# Mutating a minibinder against a Pseudomonadota membrane-associated protein

The target is a membrane-associated protein from Pseudomonadota, or possibly one domain of it.

Target sequence: MTTPVYDIHADVIDQLAGLSVGSALHSLRHQRDKVAVASQGSYDTLFDPALEGIGLDERLLVALYACRLAGADDLVAHYRARALVISVEAAQLAAAETGEPEQLPEGRLRAMLVFTRALTQRPVEGDKAAIEKLPAAGISTPAVVALSQLIAFVSYQLRVVAGLKAMRAAAAQ

Starting binder: DLEEFIEFYESQPPEEKEKIKKEVIDKFEKSEDDILRLVASGKVSDEEKLSFLDSIFYFYLYIVYIILN

Computed backbone of the complex, before any changes:
Amino acid sequence: MTTPVYDIHADVIDQLAGLSVGSALHSLRHQRDKVAVASQGSYDTLFDPALEGIGLDERLLVALYACRLAGADDLVAHYRARALVISVEAAQLAAAETGEPEQLPEGRLRAMLVFTRALTQRPVEGDKAAIEKLPAAGISTPAVVALSQLIAFVSYQLRVVAGLKAMRAAAAQ
Amino acid sequence: DLEEFIEFYESQPPEEKEKIKKEVIDKFEKSEDDILRLVASGKVSDEEKLSFLDSIFYFYLYIVYIILN
């Protein structure tokens, strides 16, 4: 059955933050049940293989790179694992994992990763100038919007996971 | 609430929209580190933990909104 039904046991943020169903912190987070459903829905939409424009391979590499820049090893591992399932090219995966998009030849993916770096490190100041460089790399205006939405979601994911991990660590003291 | 903020934001001229965008982002970034440190201390109530998670989510929604507009 192909329905967009929320499965609490498959919530990616819970998995990344190490929240077990039944734990106090899991129960606390899920007091915001509509937020949890929406967060998982955004993830499912953004990484749906049927989504056109920006390929799933490109979305996974952008997400991986954003997480690498933030130093979020668990999220890097998550996106790496998904990239491996769809057989992303080794050189592309290496460039994203090492944080050196300049290792890639000039082109679409390199431009996307450079854009990701600009938005992640300077989300306010670099936006307009970085956006204006993308058409020359063959990235349409709708694709730029899609990239921006993806990066915004991954940044959100990073923040909520970091917050939950901090809460979890504090509870263990 | 978000809907009331959107109406206010959309009513502003472009120059004021850019100032509002920067102000919201700057305020969130300045407070985030302090709140995360407080959360990590273990000295916050469950309501304060939820409030912090709420602020992260609403900031995300705000960012998506300005991307689309």

All structures and mutation effects here were computed, not measured by experiment.

Mutant 1. After K22P, L36E, Y60W and L68I, predicted affinity was lower than that of the starting binder, the first working design. Trp60 kept the tyrosine's contacts with target Ala152, Phe153 and Tyr156 and added Ser42. Glu36 lost the leucine's light touch on target Ala162, Gly163 and Ala166, a patch with little to offer a charge. Pro22 made no lasting contact but may have strained its helix.

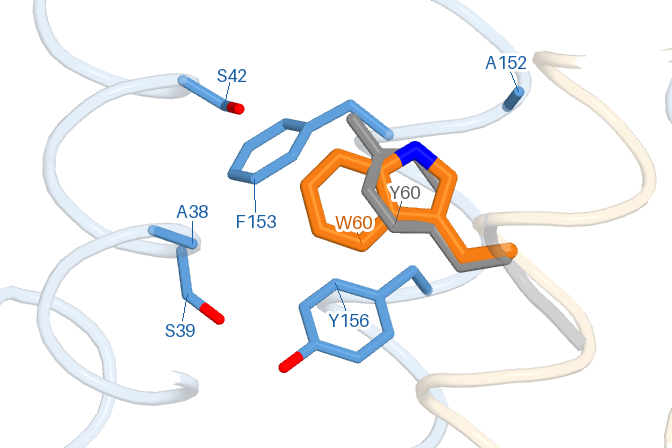
Y60W near target Ser42, Ala152, Phe153 and Tyr156, with the old side chain gray, the new one orange and target residues blue. Each close-up shows one of several predicted models, with close polar atoms joined by dashes; some don't hold up in repeat predictions, and the text doesn't count them.

Mutant 2. The model suggested that V39L, L53V, D54E and F59Y left affinity far lower. Leu39 kept the valine's partners, but the smaller Val53 traded target Leu164 and Met167 for Val160. Glu54 lost the aspartate's salt bridge to target Arg32, and Tyr59 left Arg159. The binder moved, and its Glu32 lost a salt bridge to Arg159, so the cost may have been spread widely.

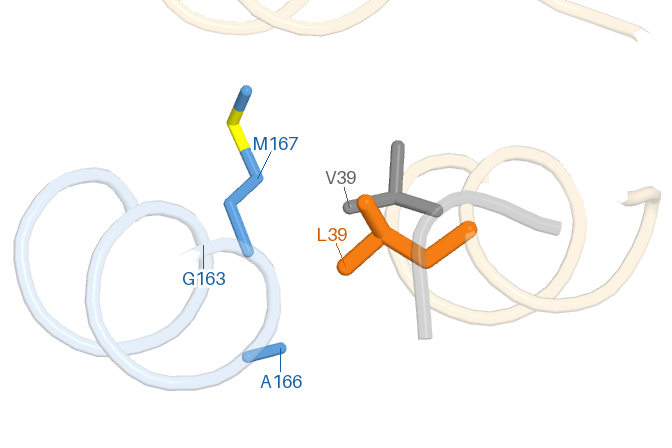
V39L beside target Gly163, Ala166 and Met167.

Mutant 3. S51D was expected to leave the complex about as strong as before. Neither serine nor aspartate held a lasting contact with the target, which probably explains the indifference. The mutation was not kept.

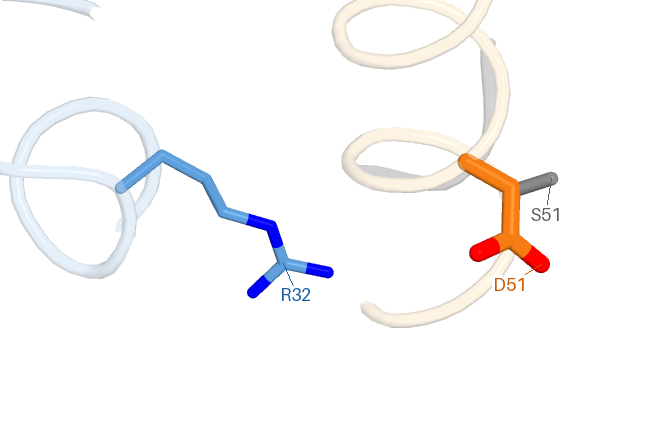
S51D with target Arg32.

Mutant 4. My read on the prediction for I6V, D46I and S51D was a gain in affinity, and this became the working design. Ile46 replaced a charge against target Leu28 with a better-matched hydrophobic side chain, while Val6 stayed off the interface. The binder settled differently: Asp51 now formed a salt bridge with target Arg32, and binder Phe28 gained Ser155, Tyr156 and a backbone hydrogen bond to Arg159. Since S51D alone had made little difference, the gain apparently needed at least one of its companions.

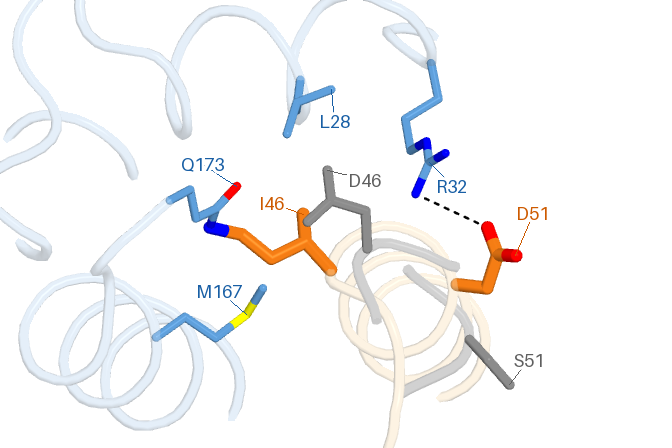
D46I and S51D with target Leu28, Arg32 and Met167.

Mutant 5. With E29L, E32K, I56L and Y60F in place, predicted binding fell. Leu29 lost the glutamate's salt bridge and backbone hydrogen bond to target Arg159, along with its Pro123 contact. Lys32 put a like charge near that arginine and only grazed it, and Leu56 let go of it too. Phe60 kept the tyrosine's partners, so the loosened hold around Arg159 was a plausible cause.

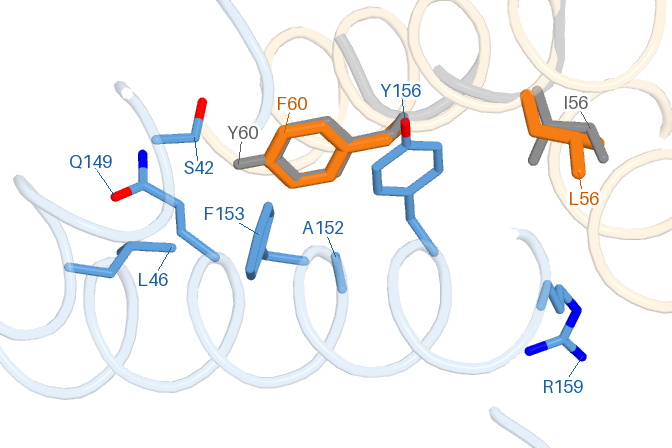
Y60F and I56L near target Ala152, Phe153, Tyr156 and Arg159.

Mutant 6. F28Y, V39Y and D51Y were flagged for a large drop in predicted affinity. Tyr28 added hydrogen bonds to the backbone of target Ala152 and Tyr156, and Tyr39 added contact with Gly163. However, Tyr51 gave up the salt bridge to target Arg32, and binder residues 28 and 56 stopped resting against Arg159. The new contacts evidently did not make up for those losses or for the added bulk.

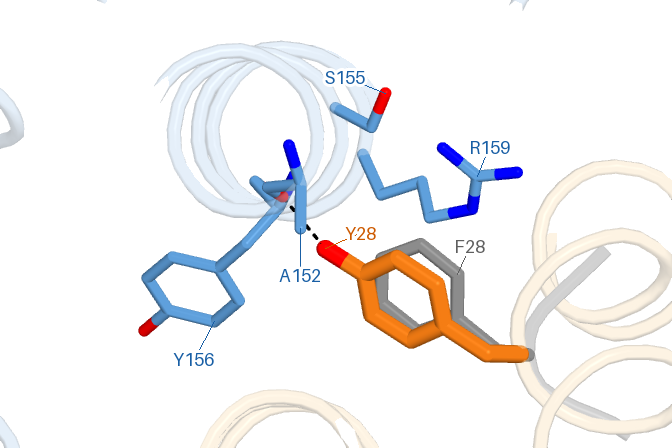
F28Y among target Ala152, Ser155, Tyr156 and Arg159.

Mutant 7. After I56V, Y60H and I67A, predicted affinity was essentially unchanged, and the working design stayed. Val56 still met target Tyr156 and Arg159, and His60 kept the tyrosine's partners. Ala67 lost target Val145 and Ser148, but binder Leu68 picked up Val145, perhaps compensating. Binder Glu29 lost its salt bridge and hydrogen bond to Arg159 with no obvious net cost.

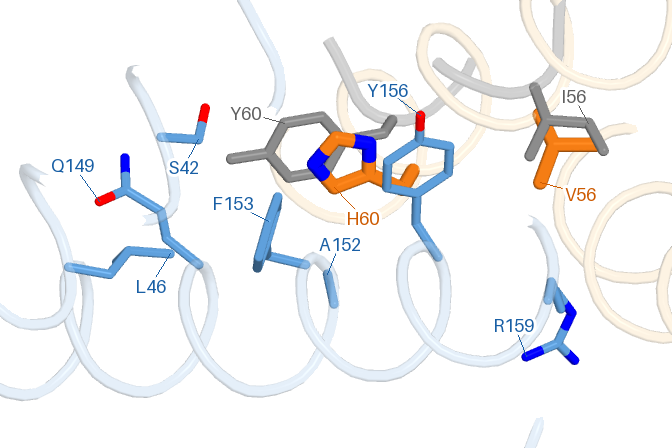
Y60H and I56V near target Ala152, Phe153, Tyr156 and Arg159.

Mutant 8. The model suggested that I63F left affinity lower. The isoleucine had only brushed target Ala152, whereas the ring pressed against both Ala152 and Pro123. Elsewhere, binder Phe28 and Glu32 lost close contact with target Arg159, and Leu53 lost Val160. The larger side chain may have won local contact by disturbing the central fit.

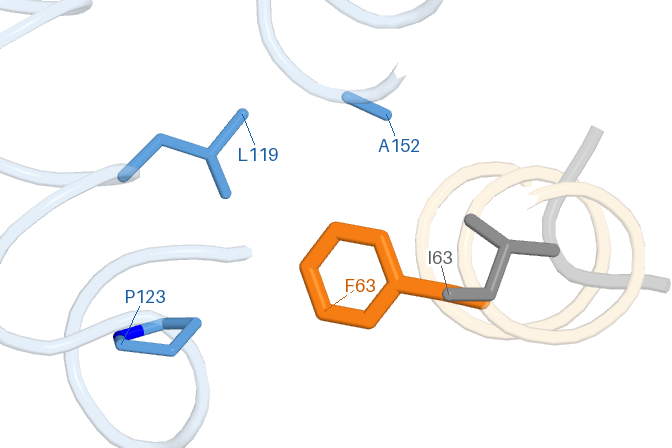
I63F with target Leu119, Pro123 and Ala152.

Mutant 9. E29R, S31N, L50M and Y60F were expected to weaken the complex. Arg29 turned to a salt bridge with target Asp127 and a hydrogen bond to the Leu119 backbone, but Asn31 lost the serine's hydrogen bond to Arg159. Met50 exchanged target Met167 for Leu164, and Phe60 lost Tyr156. Any of these trades could have contributed.

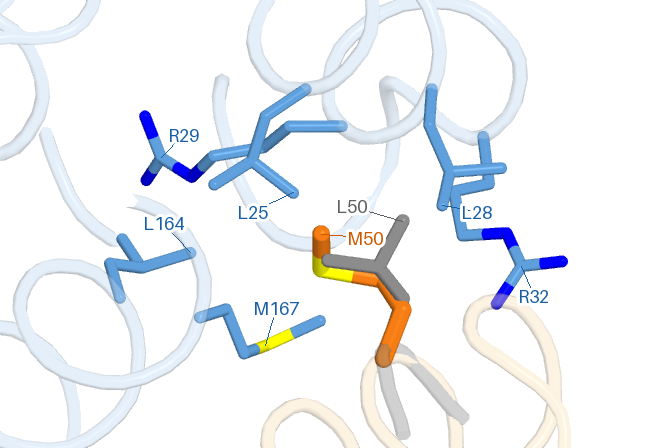
L50M among target Leu25, Leu28, Arg29, Arg32, Leu164 and Met167.

Mutant 10. I read the prediction for Y60Q as no real difference, and it was not kept. Glutamine still lay against target Ala152 and Tyr156 but lost Phe153. Binder Glu29 lost its bonds to target Arg159, while Leu68 gained Val145 and Ser148. In this background, the aromatic ring at 60 seemed dispensable.

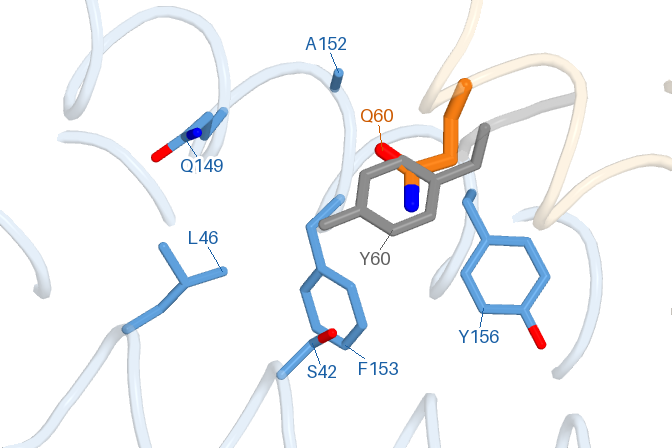
Y60Q near target Ala152, Phe153 and Tyr156.

Mutant 11. With E32W in place, predicted binding stayed level, so the working design stood. The glutamate had rested against target Arg159, and tryptophan extended that contact to Leu158 and Ala162. Binder Val39 meanwhile lost target Met167, possibly cancelling any benefit.

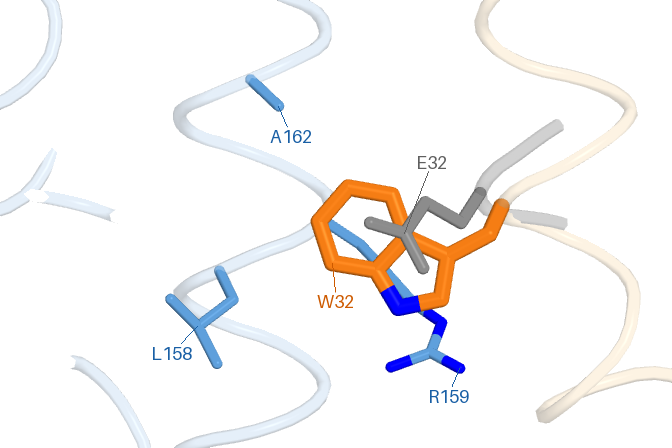
E32W beside target Leu158, Arg159 and Ala162.

Mutant 12. E32P, V39M and L53H were flagged for lower predicted affinity. Pro32 hardly reached target Arg159 and, as a poor helix former, may explain why binder Glu29 lost its backbone hydrogen bond there. Met39 traded target Ala166 for Gly163. His53 kept the leucine's contacts with target Val160, Gly163 and Leu164, but brought a polar ring to a greasy surface.

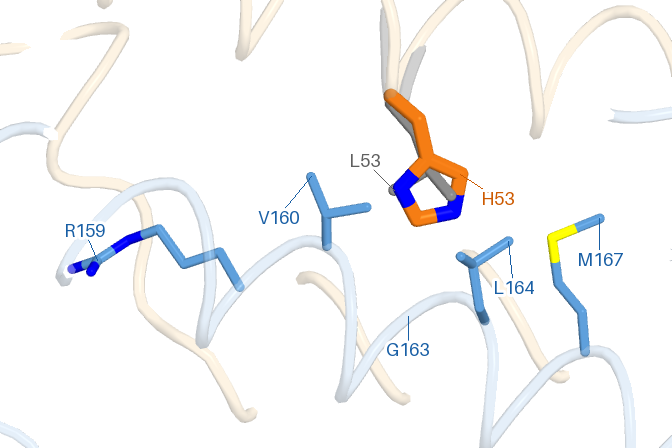
L53H with target Val160, Gly163, Leu164 and Met167.

Mutant 13. After E29W, predicted affinity was about the same, and the mutation was set aside. Tryptophan could not form the salt bridge to target Arg159, but it kept the backbone hydrogen bond and the Pro123 contact and added Ser155. This suggested that position 29 did not need a negative charge.

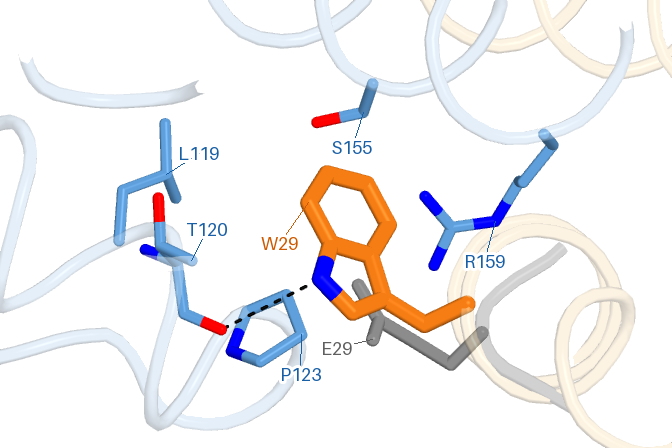
E29W near target Pro123, Ser155 and Arg159.

Mutant 14. The model suggested that K49L left affinity higher, and it joined the working design. Both side chains lay against target Met167, but leucine offered that nonpolar partner a hydrophobic surface with no charge attached, the likely source of the gain. Other changes were modest, such as binder Ile35 moving from target Arg159 to Gly163.

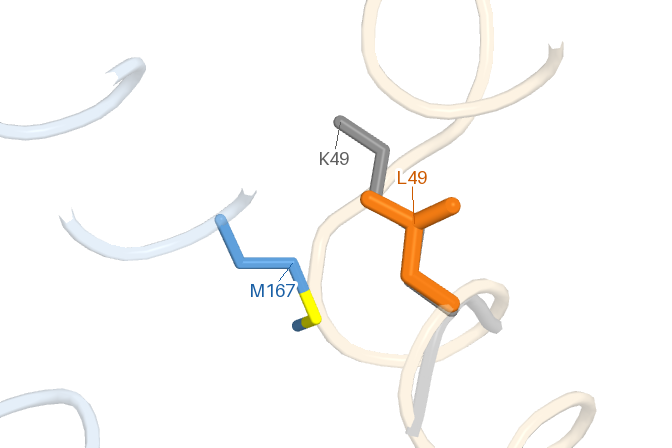
K49L beside target Met167.

Mutant 15. E29W, L36Y and D51W were expected to weaken the complex severely. The model could not place the binder reliably, so there were no new contacts to interpret. E29W had been tolerated in an earlier background, which cast suspicion on the bulkier Tyr36 or on Trp51, which could not preserve the salt bridge to target Arg32.

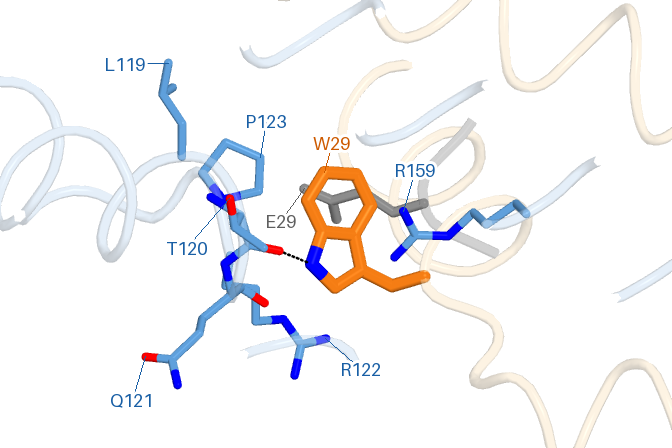
E29W with target Leu119, Arg122, Pro123 and Arg159.

Mutant 16. My read on the prediction for Y60Q, now alongside Leu49, was a large loss in affinity. Glutamine again kept target Ala152 and Tyr156 and lost Phe153. This time the binder moved: its Ile67 lost target Val145 and Ser148, and Glu29 lost its backbone hydrogen bond to Arg159. The local contacts did not explain the contrast with mutant 10, though the altered placement might.

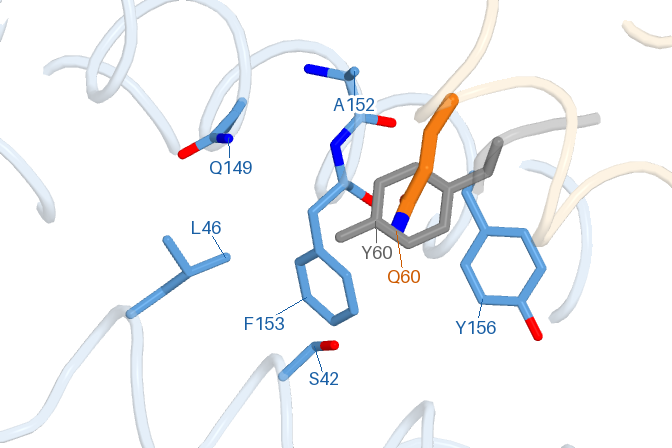
Y60Q with target Ala152, Phe153 and Tyr156.

Mutant 17. With K22R, I25V, E29K and L53F in place, predicted binding fell sharply. Arg22 and Lys29 formed salt bridges with target Glu125 and Asp127, respectively, Val25 settled against Val124, and Phe53 added Gly163 and Met167. Against this, Lys29 lost target Pro123, binder Leu50 lost Arg29, and Ile56 lost Arg159. The contacts did not readily explain so large a drop.

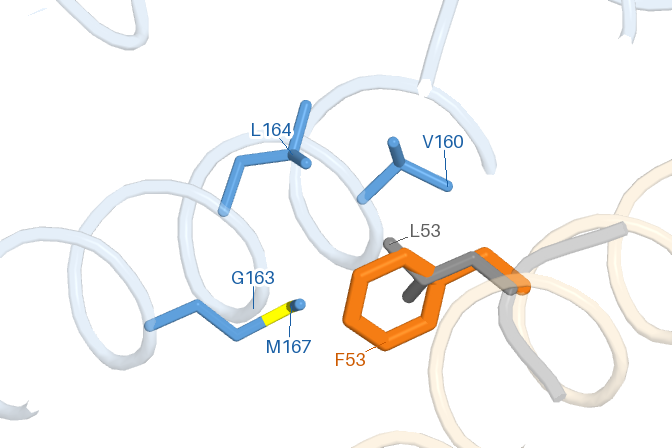
L53F among target Val160, Gly163, Leu164 and Met167.

Mutant 18. E29M, I56L, Y60Q and L68F were flagged for higher predicted affinity and carried into the working design. Met29 kept target Pro123 and the backbone hydrogen bond to Arg159, while Leu56 and Gln60 held Tyr156 but lost Arg159 and Phe153, respectively. Where Leu68 had met target Gln149, Phe68 spread across Ile131, Val144, Val145 and Ser148. That largely hydrophobic contact may have outweighed the losses, which included binder Asp54's salt bridge to target Arg32, but L68F was never tested alone.

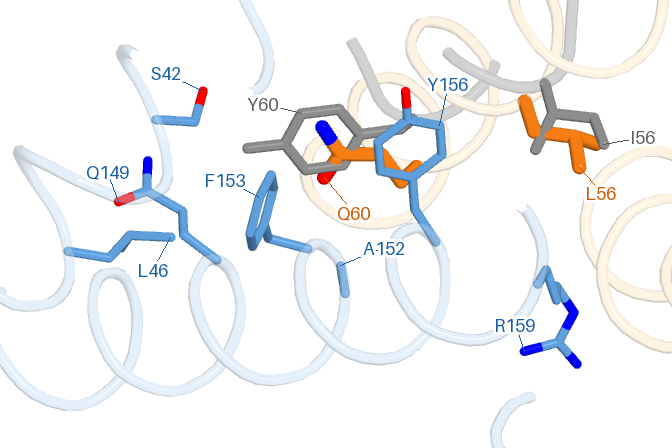
Y60Q and I56L with target Ala152, Phe153, Tyr156 and Arg159.

Mutant 18 was the best design overall, with a confidently modelled interface and far better predicted binding than the start. It carried I6V, E29M, D46I, K49L, S51D, I56L, Y60Q and L68F.

Final binder: DLEEFVEFYESQPPEEKEKIKKEVIDKFMKSEDDILRLVASGKVSIEELLDFLDSLFYFQLYIVYIIFN

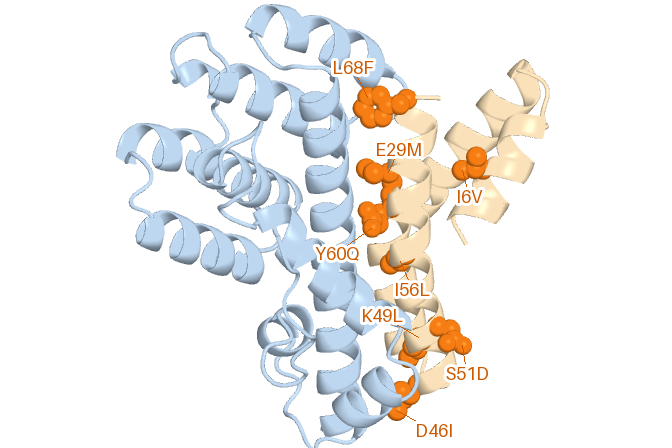
The whole final complex, with the target pale blue, the binder pale orange and side chains that differ from the start as orange spheres.

For this target, the predictions favor hydrophobic side chains at binder positions 46, 49, 50 and 53, covering target Leu25, Leu28, Val160, Leu164 and Met167. Leu49 has the clearest support, having helped on its own. Beside this patch, they favor Asp51 paired with target Arg32.

Around target Arg159, they favor Phe28, Ser31 and the backbone hydrogen bonds from positions 28 and 29. Position 29 can be uncharged, provided it still reaches the arginine and target Pro123. Binder Leu56, Phe57 and Gln60 cover target Tyr156, although glutamine at 60 depends heavily on its background. The best design also sets an aromatic ring at 68 against target Ile131, Val144 and Val145.

The predictions disfavor phenylalanine at 63. More tentatively, since these came only in combinations, they argue against helix prolines, aromatics at 51, positive charges at 29 and replacing Leu53 or Val39. Above all, they favor matching the target's chemistry while preserving the central fit over simply adding contacts.